# A helical minibinder against a SUKH-1 protein

## The covered surface

The binder covers a patch of strands, loops and one helical face on an SMI1/KNR4 family (SUKH-1) protein from Oceanospirillales. Acidic side chains are scattered across this surface, with aromatic ones among them. All structures and binding outcomes here are computational predictions, not experimental measurements.

Target sequence, possibly one domain of the protein: MNKEFREYLELHINELYSLEGKSFKTRIFSSLEKAIPDSTLEITEVFTSDELEQVWKNFDSHTSELGIAPIAEFYGNMVLCLGHERNNFGKVYYFDFDFGCIGLCDSLSEFSAHVQEG

Starting binder, 88 residues: RLRRLLAEVKEIARSARDGADLAEKIRAARAKHPDGLQIVNEGIKGNPRAREAFRAMRRMALFGAMNPKSSSSEEELKEVRRKVDEAF

Computed backbone of the complex, before any changes:
């Protein structure tokens, strides 16, 4: 993972941690509502600094095609991701191994605002 | 309904052969029970041992799904099973 993206995460780490434990209806993101059967998701855990590098290393075979990096999990096999390439930097994605990669919104701040209102 | 979902989580933990298999069984349970994982997570929030057991299970599944060629240690799987069996 490049230095620019790591620095971006450091700037936003507190906002990211504020999401831990939050639940939201999938219909607040129409792309998500259309794509998965779940009606509610909870951000069960935000990955710690110590975990991120290992998670990214293990996720690497998926990221080379998608340009996304996991930052939090929903119930295990489902993850919240951020774009880390120039064309998608900071964009927020949902990923799971059944339904794939789904774009949610353009920034972590936008995502946080939707989830916190929610 | 929560009781049946908790029993299924226990059976998944008991029967899984490694982290990748655990991940597959959790995915199958999600498909069978819409919002079932959310219901379990809500139902155990007041029980610290169950929360920790479910967390350990989810993490093993996540890493198993990410890297299915890398096997979880047999000791780690036994510990996850023990935690789930005791807490659920």
């Amino acid at each position: 993972m490049n230095k620019e993206f790591r620095e971006y995460l450091e700037l936003h780490i507190n906002e990211l941690y504020s999401l831990e434990g939050k639940s939201f209806k999938t219909r607040i993101f129409s792309s998500l509502e259309k794509a998965i059967p779940d009606s509610t998701l909870e951000i069960t855990e935000v990955f710690t600094s110590d975990e991120l590098e290992q998670v990214w290393k293990n996720f690497d075979s998926h990221t080379s095609e998608l340009g996304i990096a996991p930052i939090a999990e929903f119930y295990g096999n489902m993850v919240l991701c951020l774009g880390h390439e120039r064309n998608n930097f900071g964009k927020v994605y949902y990923f799971d191994f059944d339904f794939g990669c789904i774009g949610l919104c353009d920034s972590l701040s936008e995502f946080s605002a939707h989830v916190q209102e929610g | 309904r929560l009781r049946r979902l908790l029993a299924e989580v226990k059976e998944i933990a008991r029967s899984a052969r490694d982290g990748a298999d655990l991940a597959e069984k959790i995915r199958a349970a999600r498909a069978k029970h819409p919002d079932g994982l959310q219901i379990v997570n809500e139902g155990i929030k007041g029980n610290p041992r169950a929360r920790e057991a479910f967390r350990a299970m989810r993490r093993m599944a996540l890493f198993g799904a990410m890297n299915p060629k890398s096997s979880s240690s047999e000791e780690e799987l036994k510990e996850v099973r023990r935690k789930v069996d005791e807490a659920f």

Binder helix 2 lies by target Asp96 and Asp98, helix 3 by target Glu42 and Tyr75, and helix 4 runs from target Glu45 toward Phe59 and Phe97. Each candidate carries substitutions in the template, meaning the best binder so far, and is compared with it.

## Contacts across helices 2, 3 and 4

The first candidate changes leucine 37 to glutamate, alanine 65 to glutamate and methionine 66 to phenylalanine, and is far less likely to bind, by the model. The original residues rest against target Tyr75, Phe97 and the Asn58/Phe59 pair, respectively. No reliable placement emerges for the candidate, but adding carboxylates at nonpolar contacts on an acidic surface is plausibly costly.

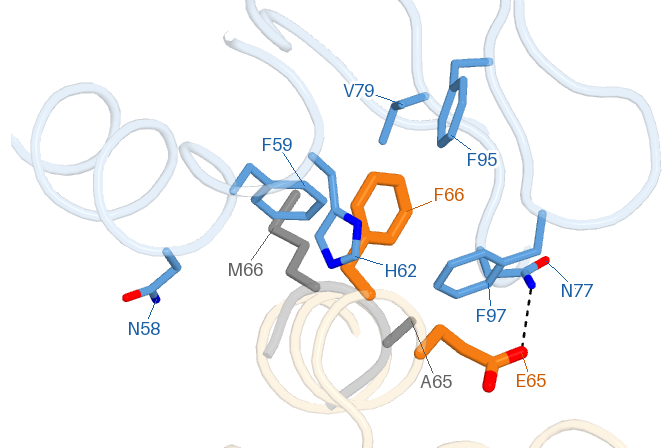
Methionine 66 to phenylalanine and alanine 65 to glutamate near target Asn58, Phe59 and Phe97, with old side chains gray, new ones orange and target residues blue. In every panel, a dashed line is a polar contact in that particular model; only those that persist from model to model count as bonds in the text.

With arginine 27 to tyrosine, arginine 30 to histidine and alanine 61 to histidine, the modelled interface deteriorates sharply. In the template, Arg27 forms a salt bridge with target Asp98, Arg30 pairs with target Asp38 and Asp96, and Ala61 only grazes target Asn77. The new arrangement is uncertain, though lost positive charge is a reasonable suspect.

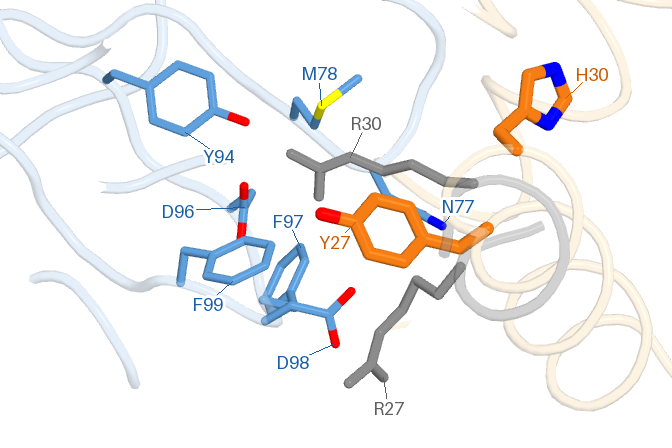
Arginine 30 to histidine and arginine 27 to tyrosine, overlaid on the template's pose near target Tyr94, Asp96 and Asp98.

Arginine 30 to lysine, arginine 59 to glutamine and leucine 62 to threonine make binding much less likely, by the model, and leave no dependable pose. Lysine keeps the charge but lacks the broad guanidinium group of Arg30, which also hydrogen-bonds to target Tyr94. Glutamine cannot reproduce Arg59's salt bridges to target Glu45, Glu51 and Glu73, while threonine offers less nonpolar surface to target Phe47 and Val79. Any of these could matter.

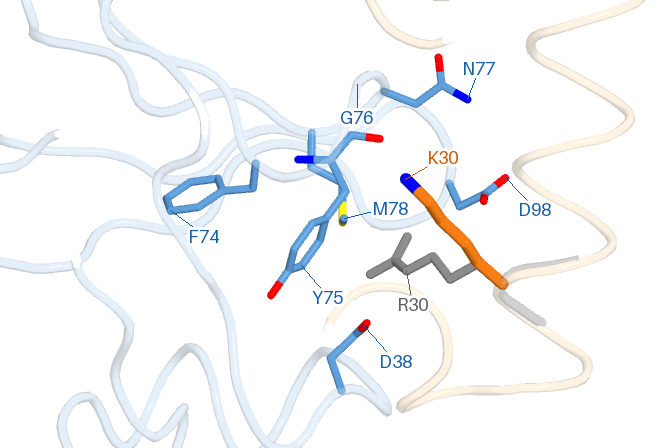
Arginine 30 to lysine, overlaid on the template's pose near target Asp38, Met78 and Asp98.

Next come leucine 37 to methionine, arginine 58 to glutamine and methionine 66 to tyrosine. The modelled interface deteriorates severely, and the binder's position becomes unclear. Arg58 lies against target Tyr75 and pairs with target Glu73, a charge pairing glutamine cannot supply. The side chains at positions 37 and 66 change shape too, so the cause is not isolated.

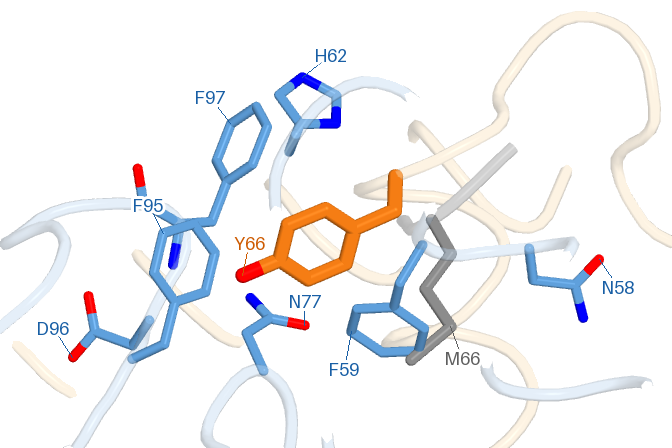
Methionine 66 to tyrosine near target Asn58, Phe59 and Phe97.

A candidate with arginine 30 to leucine, arginine 58 to histidine and alanine 61 to serine is far less likely to bind, by the model. It has no trustworthy pose to inspect, but it gives up arginines that serve separate acidic sites, at target Asp38/Asp96 and Glu73.

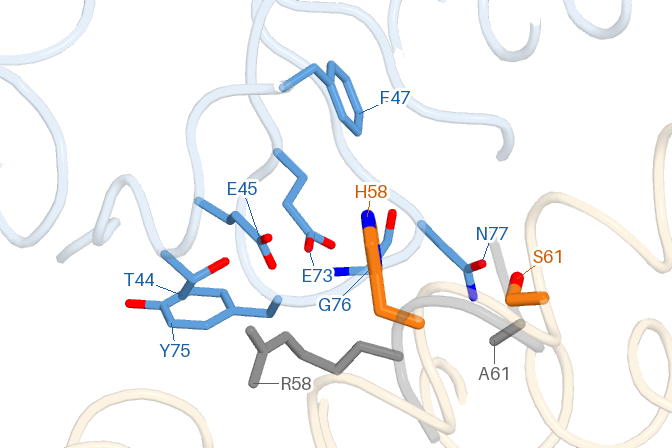
Arginine 58 to histidine and alanine 61 to serine, overlaid on the template's pose near target Glu73, Tyr75 and Asn77.

Under glutamine 38 to valine, alanine 61 to tyrosine, alanine 65 to tyrosine and asparagine 67 to leucine, the modelled interface deteriorates. Val38 keeps contact with target Thr40 and Tyr75 and adds Leu41. Tyr61 spreads over target Tyr75, Gly76 and Asn77, and Tyr65 stays against target Phe97. However, hydrogen bonds disappear between position 67 and target Asn58, and between Ala23's backbone and target Asn77. The added contact may not repay those losses.

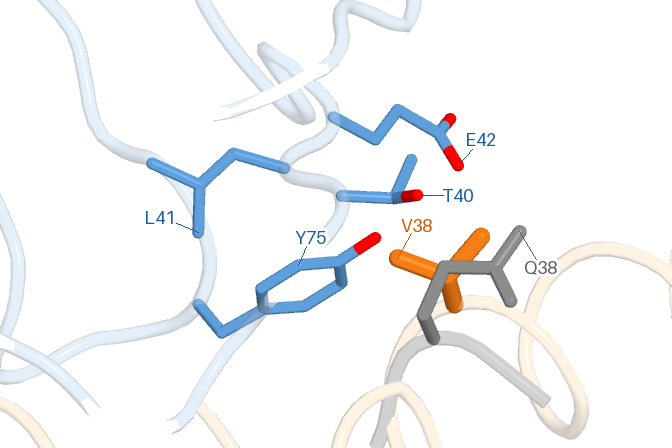
Glutamine 38 to valine near target Thr40, Leu41 and Tyr75.

Asparagine 41 to phenylalanine, arginine 55 to leucine and arginine 58 to threonine together leave the binder much less likely to bind, by the model. The original side chains supply a hydrogen bond to target Glu42 and salt bridges to target Glu45, Glu51 and Glu73. No pose is well supported, perhaps because these acids lose partners.

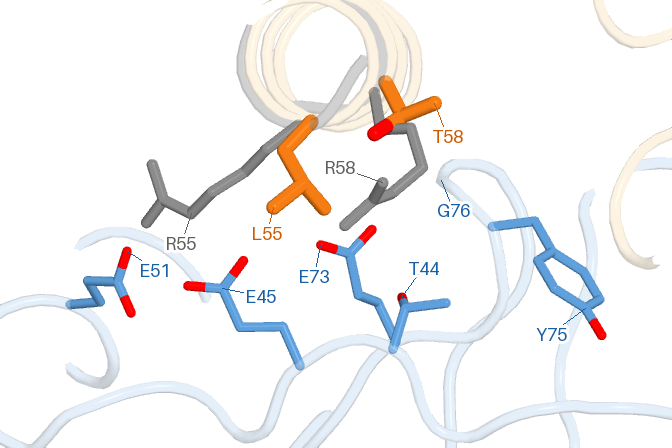
Arginine 58 to threonine and arginine 55 to leucine, overlaid on the template's pose near target Glu45, Glu51 and Glu73.

With arginine 27 to isoleucine, glutamine 38 to isoleucine, glutamate 42 to aspartate and leucine 62 to phenylalanine, the modelled interface deteriorates greatly. Isoleucine cannot pair with target Asp98, aspartate retains a negative charge where the template faces target Glu42, and positions 38 and 62 change shape beside target Tyr75 and Phe47. Without a settled pose, these effects cannot be separated.

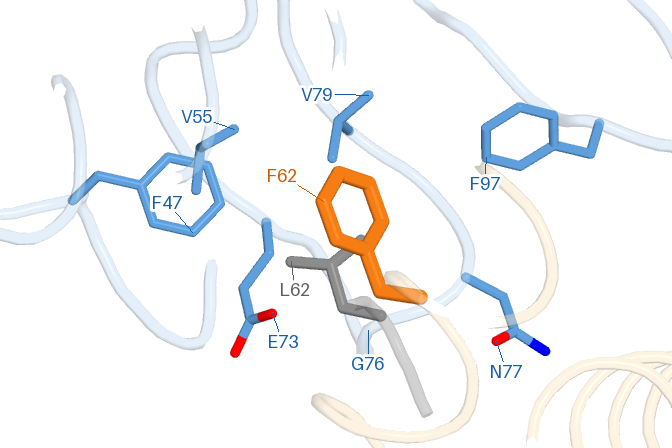
Leucine 62 to phenylalanine near target Phe47, Val55, Val79 and Phe97.

Combining glutamine 38 to asparagine, phenylalanine 63 to aspartate and alanine 65 to proline makes binding far less likely, by the model, with no credible placement. Asparagine shortens the reach toward target Thr40 and Tyr75, aspartate replaces a ring lying against target Val55, and proline may distort helix 4 beside target Phe97.

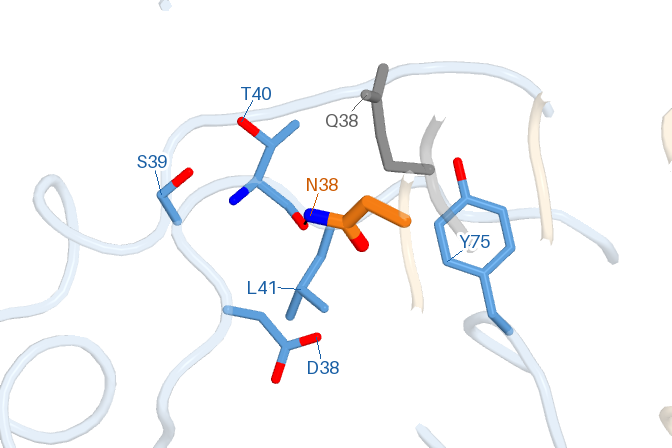
Glutamine 38 to asparagine near target Thr40 and Tyr75.

For isoleucine 26 to glycine, lysine 45 to tyrosine and asparagine 67 to histidine, the modelled interface again deteriorates steeply. Ile26 only brushes target Asn77, but glycine may weaken its helix. Lys45's salt bridge to target Glu42 is given up, and Asn67's hydrogen bond to target Asn58 is put at risk. The pose is too uncertain to say which matters, and the starting binder remains the template.

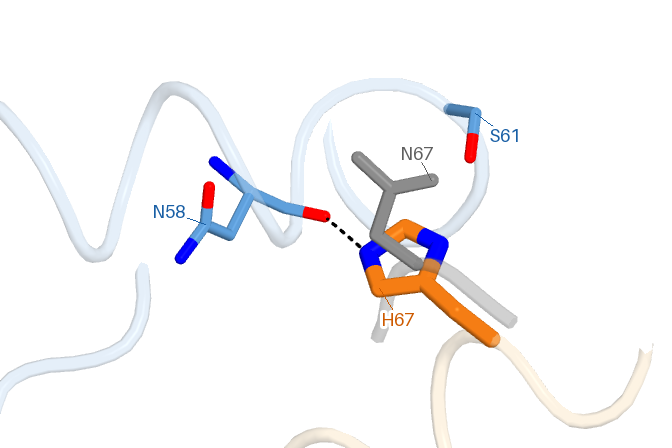
Asparagine 67 to histidine near target Asn58 and Ser61.

## Helix 2 and the following loop

With isoleucine 26 to leucine, alanine 31 to arginine and lysine 78 to glutamate, the candidate is more likely to bind, by the model. Arg31 forms a salt bridge with target Asp98, where alanine had no lasting contact. Position 26 still just skims target Asn77, and position 78 stays clear of the target. The new charge pair is an appealing explanation, although it is not tested alone. All three substitutions enter the template.

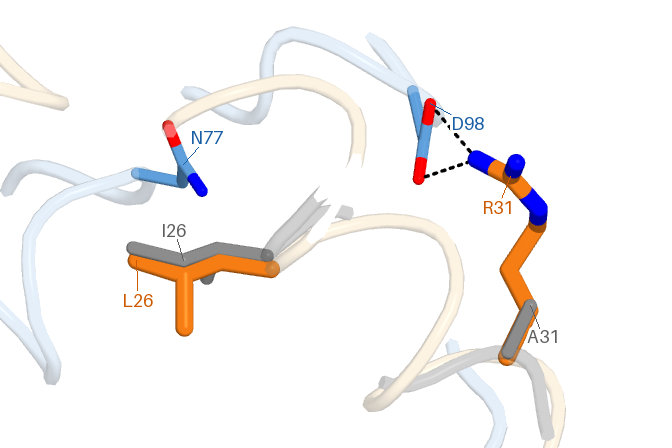
Isoleucine 26 to leucine and alanine 31 to arginine near target Asn77 and Asp98.

Changing proline 34 to phenylalanine causes the modelled interface to deteriorate. Proline sits against target Pro37, whereas the larger ring hardly reaches target Pro37 and Ser39. Neighbouring Asp35 loses its hydrogen bond to the target Thr40 backbone, suggesting that proline helps shape this binder loop. Pro34 stays.

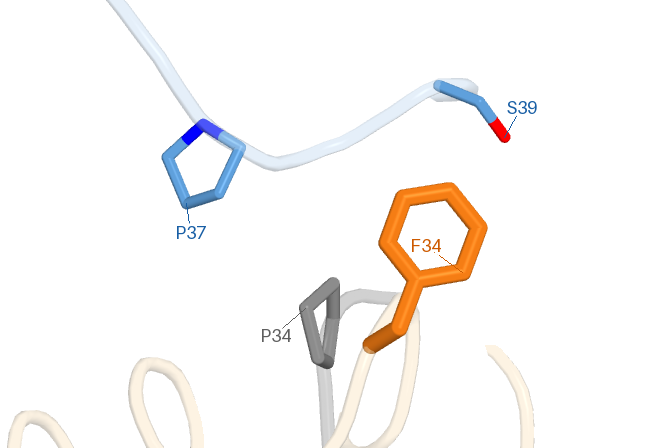
Proline 34 to phenylalanine near target Pro37 and Ser39.

## Around target Phe47, Glu42 and Asn77

Leucine 62 to phenylalanine, now alone, is less likely to bind, by the model. Leucine touches target Phe47 and Gly76. The ring keeps Gly76 and reaches target Val55, Val79 and Phe97, but leaves Phe47. Leucine may simply fit this hydrophobic site better, and it is retained.

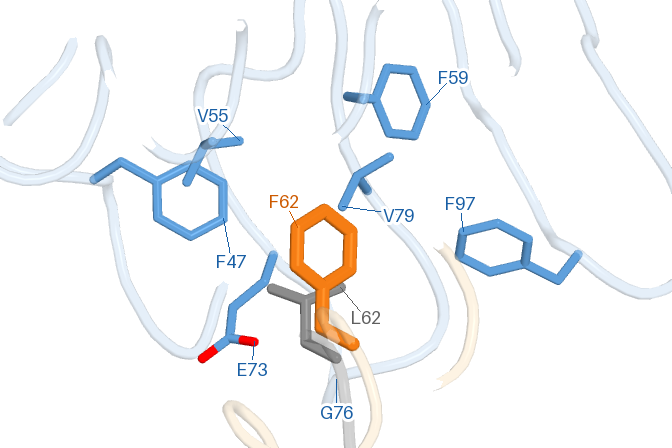
Leucine 62 to phenylalanine among target Phe47, Val55, Gly76, Val79 and Phe97.

When the substitution is glutamate 42 to glutamine, the modelled interface improves. The binder's carboxylate had faced the like charge of target Glu42, and the similarly sized amide hydrogen-bonds to it instead. Replacing repulsion with a bond probably explains the gain, despite a lost backbone hydrogen bond from Met66 to target His62. Gln42 joins the template.

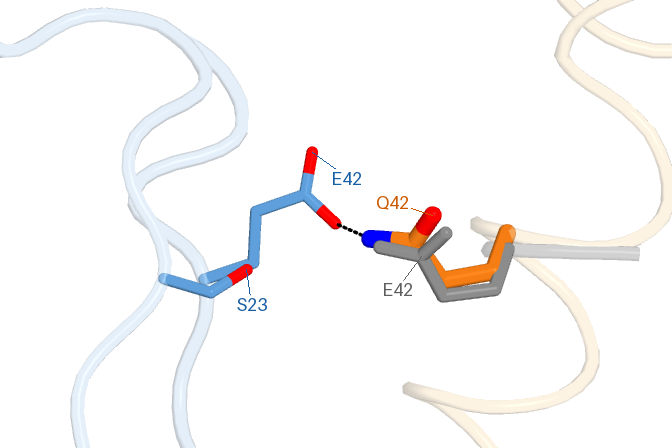
Binder glutamate 42 to glutamine near target Ser23 and Glu42.

Alanine 23 to histidine makes the candidate far less likely to bind, by the model. Histidine lies against target Asn77 and Phe97, but alanine's backbone hydrogen bond to Asn77 is gone, as are Arg27's contacts with both residues. New hydrogen bonds from Met66 and Asn67 do not appear to compensate. The ring seems to crowd this site, and Ala23 stays.

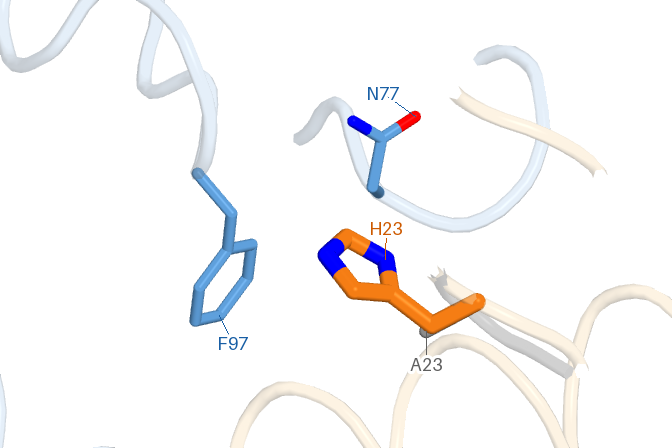
Alanine 23 to histidine near target Asn77 and Phe97.

With glutamine 38 to histidine, isoleucine 44 to valine, glycine 46 to alanine and alanine 65 to leucine, the modelled interface improves. His38 preserves glutamine's contacts with target Thr40 and Tyr75, including the hydrogen bond to Tyr75. Leu65 keeps target Phe97, reaches Asn77 and makes a backbone hydrogen bond to target His62, while Arg27 loses hold of Asn77. Positions 44 and 46 have no persistent target contact. Better filling at position 65 may help, but the credit belongs to the set, and all four are carried forward.

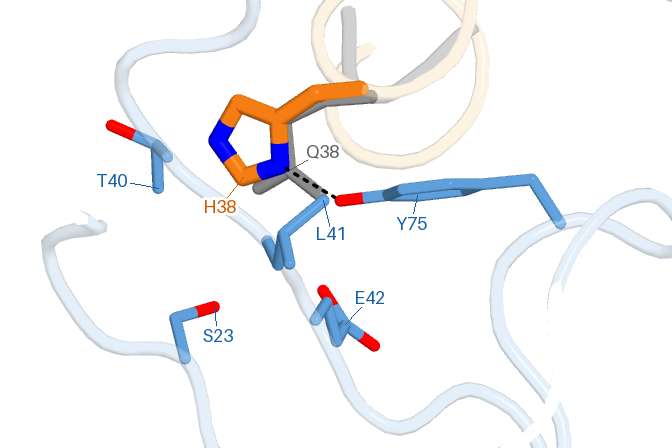
Glutamine 38 to histidine near target Thr40 and Tyr75.

## Beside target Tyr75

With arginine 58 to phenylalanine, binding becomes less likely, by the model. The ring maintains contact with target Tyr75 and adds Gly76, but arginine's salt bridges to target Glu45 and Glu73 vanish. Arg59 picks up Glu73, apparently without making up the loss, so Arg58 is kept.

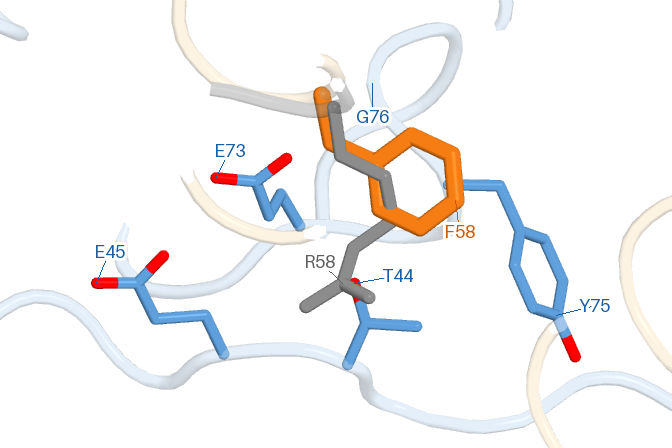
Arginine 58 to phenylalanine near target Glu45, Glu73 and Tyr75.

Leucine 37 to tyrosine brings a large deterioration in the modelled interface. Tyrosine retains target Tyr75, adds Asn77 and Met78, and hydrogen-bonds to Asn77, while His38 stops resting against Tyr75. Crowding is possible, but these contacts do not readily explain so large a drop. Leu37 remains.

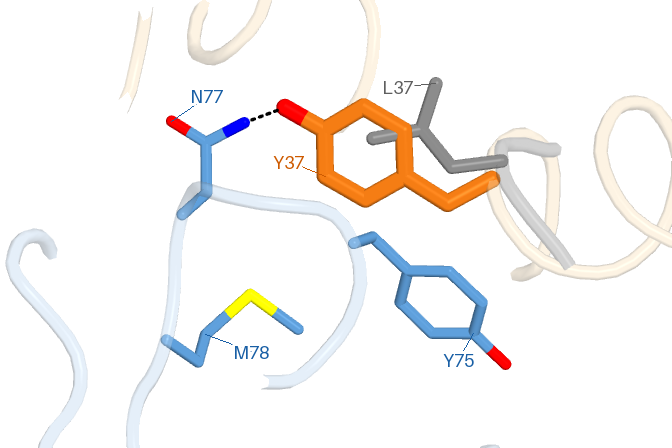
Leucine 37 to tyrosine near target Tyr75, Asn77 and Met78.

Arginine 58 to lysine is less likely to bind, by the model, and is not kept. Lysine still lies against target Tyr75 but pairs with neither Glu45 nor Glu73 of the target, and Arg59 again takes up Glu73. Together with the phenylalanine result, this suggests that the site depends on arginine's reach and hydrogen-bonding geometry as well as its charge.

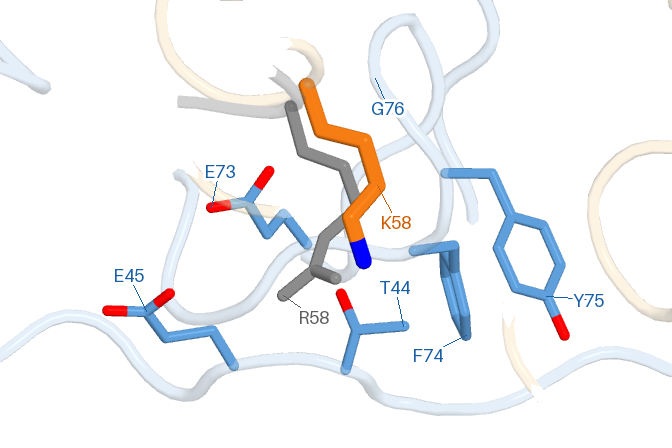
Arginine 58 to lysine near target Glu45, Glu73 and Tyr75.

## The whole interface

The best design carries Leu26, Arg31, His38, Gln42, Val44, Ala46, Leu65 and Glu78. By the model, it is far more likely to bind than the starting binder, and its interface is predicted with confidence.

Its sequence: RLRRLLAEVKEIARSARDGADLAEKLRAARRKHPDGLHIVNQGVKANPRAREAFRAMRRMALFGLMNPKSSSSEEELEEVRRKVDEAF

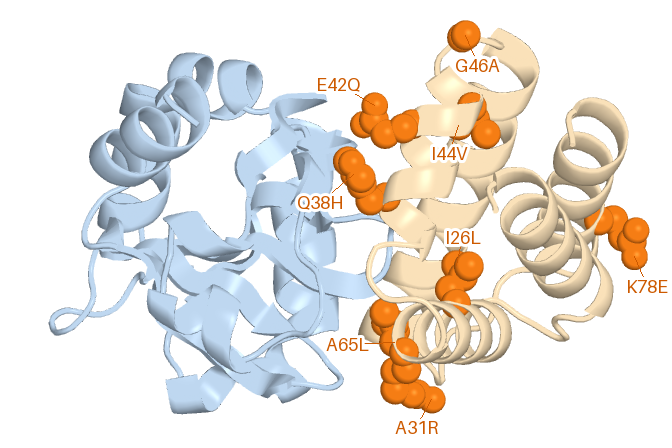
The whole final complex, with the target pale blue, the binder pale orange and side chains that differ from the start as orange spheres.

The predictions favor a binder that meets the target's acids with positive or neutral polar groups. Arg27, Arg30 and Arg31 serve target Asp38, Asp96 and Asp98, while Arg55, Arg58 and Arg59 serve target Glu45, Glu51 and Glu73. Of these, only Arg58 is tested alone, and it is preferred to both lysine and phenylalanine. Opposite target Glu42, the predictions favor glutamine over an acid at position 42, alongside Asn41 and Lys45.

Among the nonpolar contacts, they favor leucine at 37 against target Tyr75, leucine at 62 against target Phe47, proline at 34 and a small residue at 23. His38 and Leu65 are supported as part of a group, and Phe63 and Met66 cover the target's helical face. What the predictions discourage is stripping away salt bridges, or placing large rings at positions 23, 34, 37 and 62, even where a ring touches more of the target.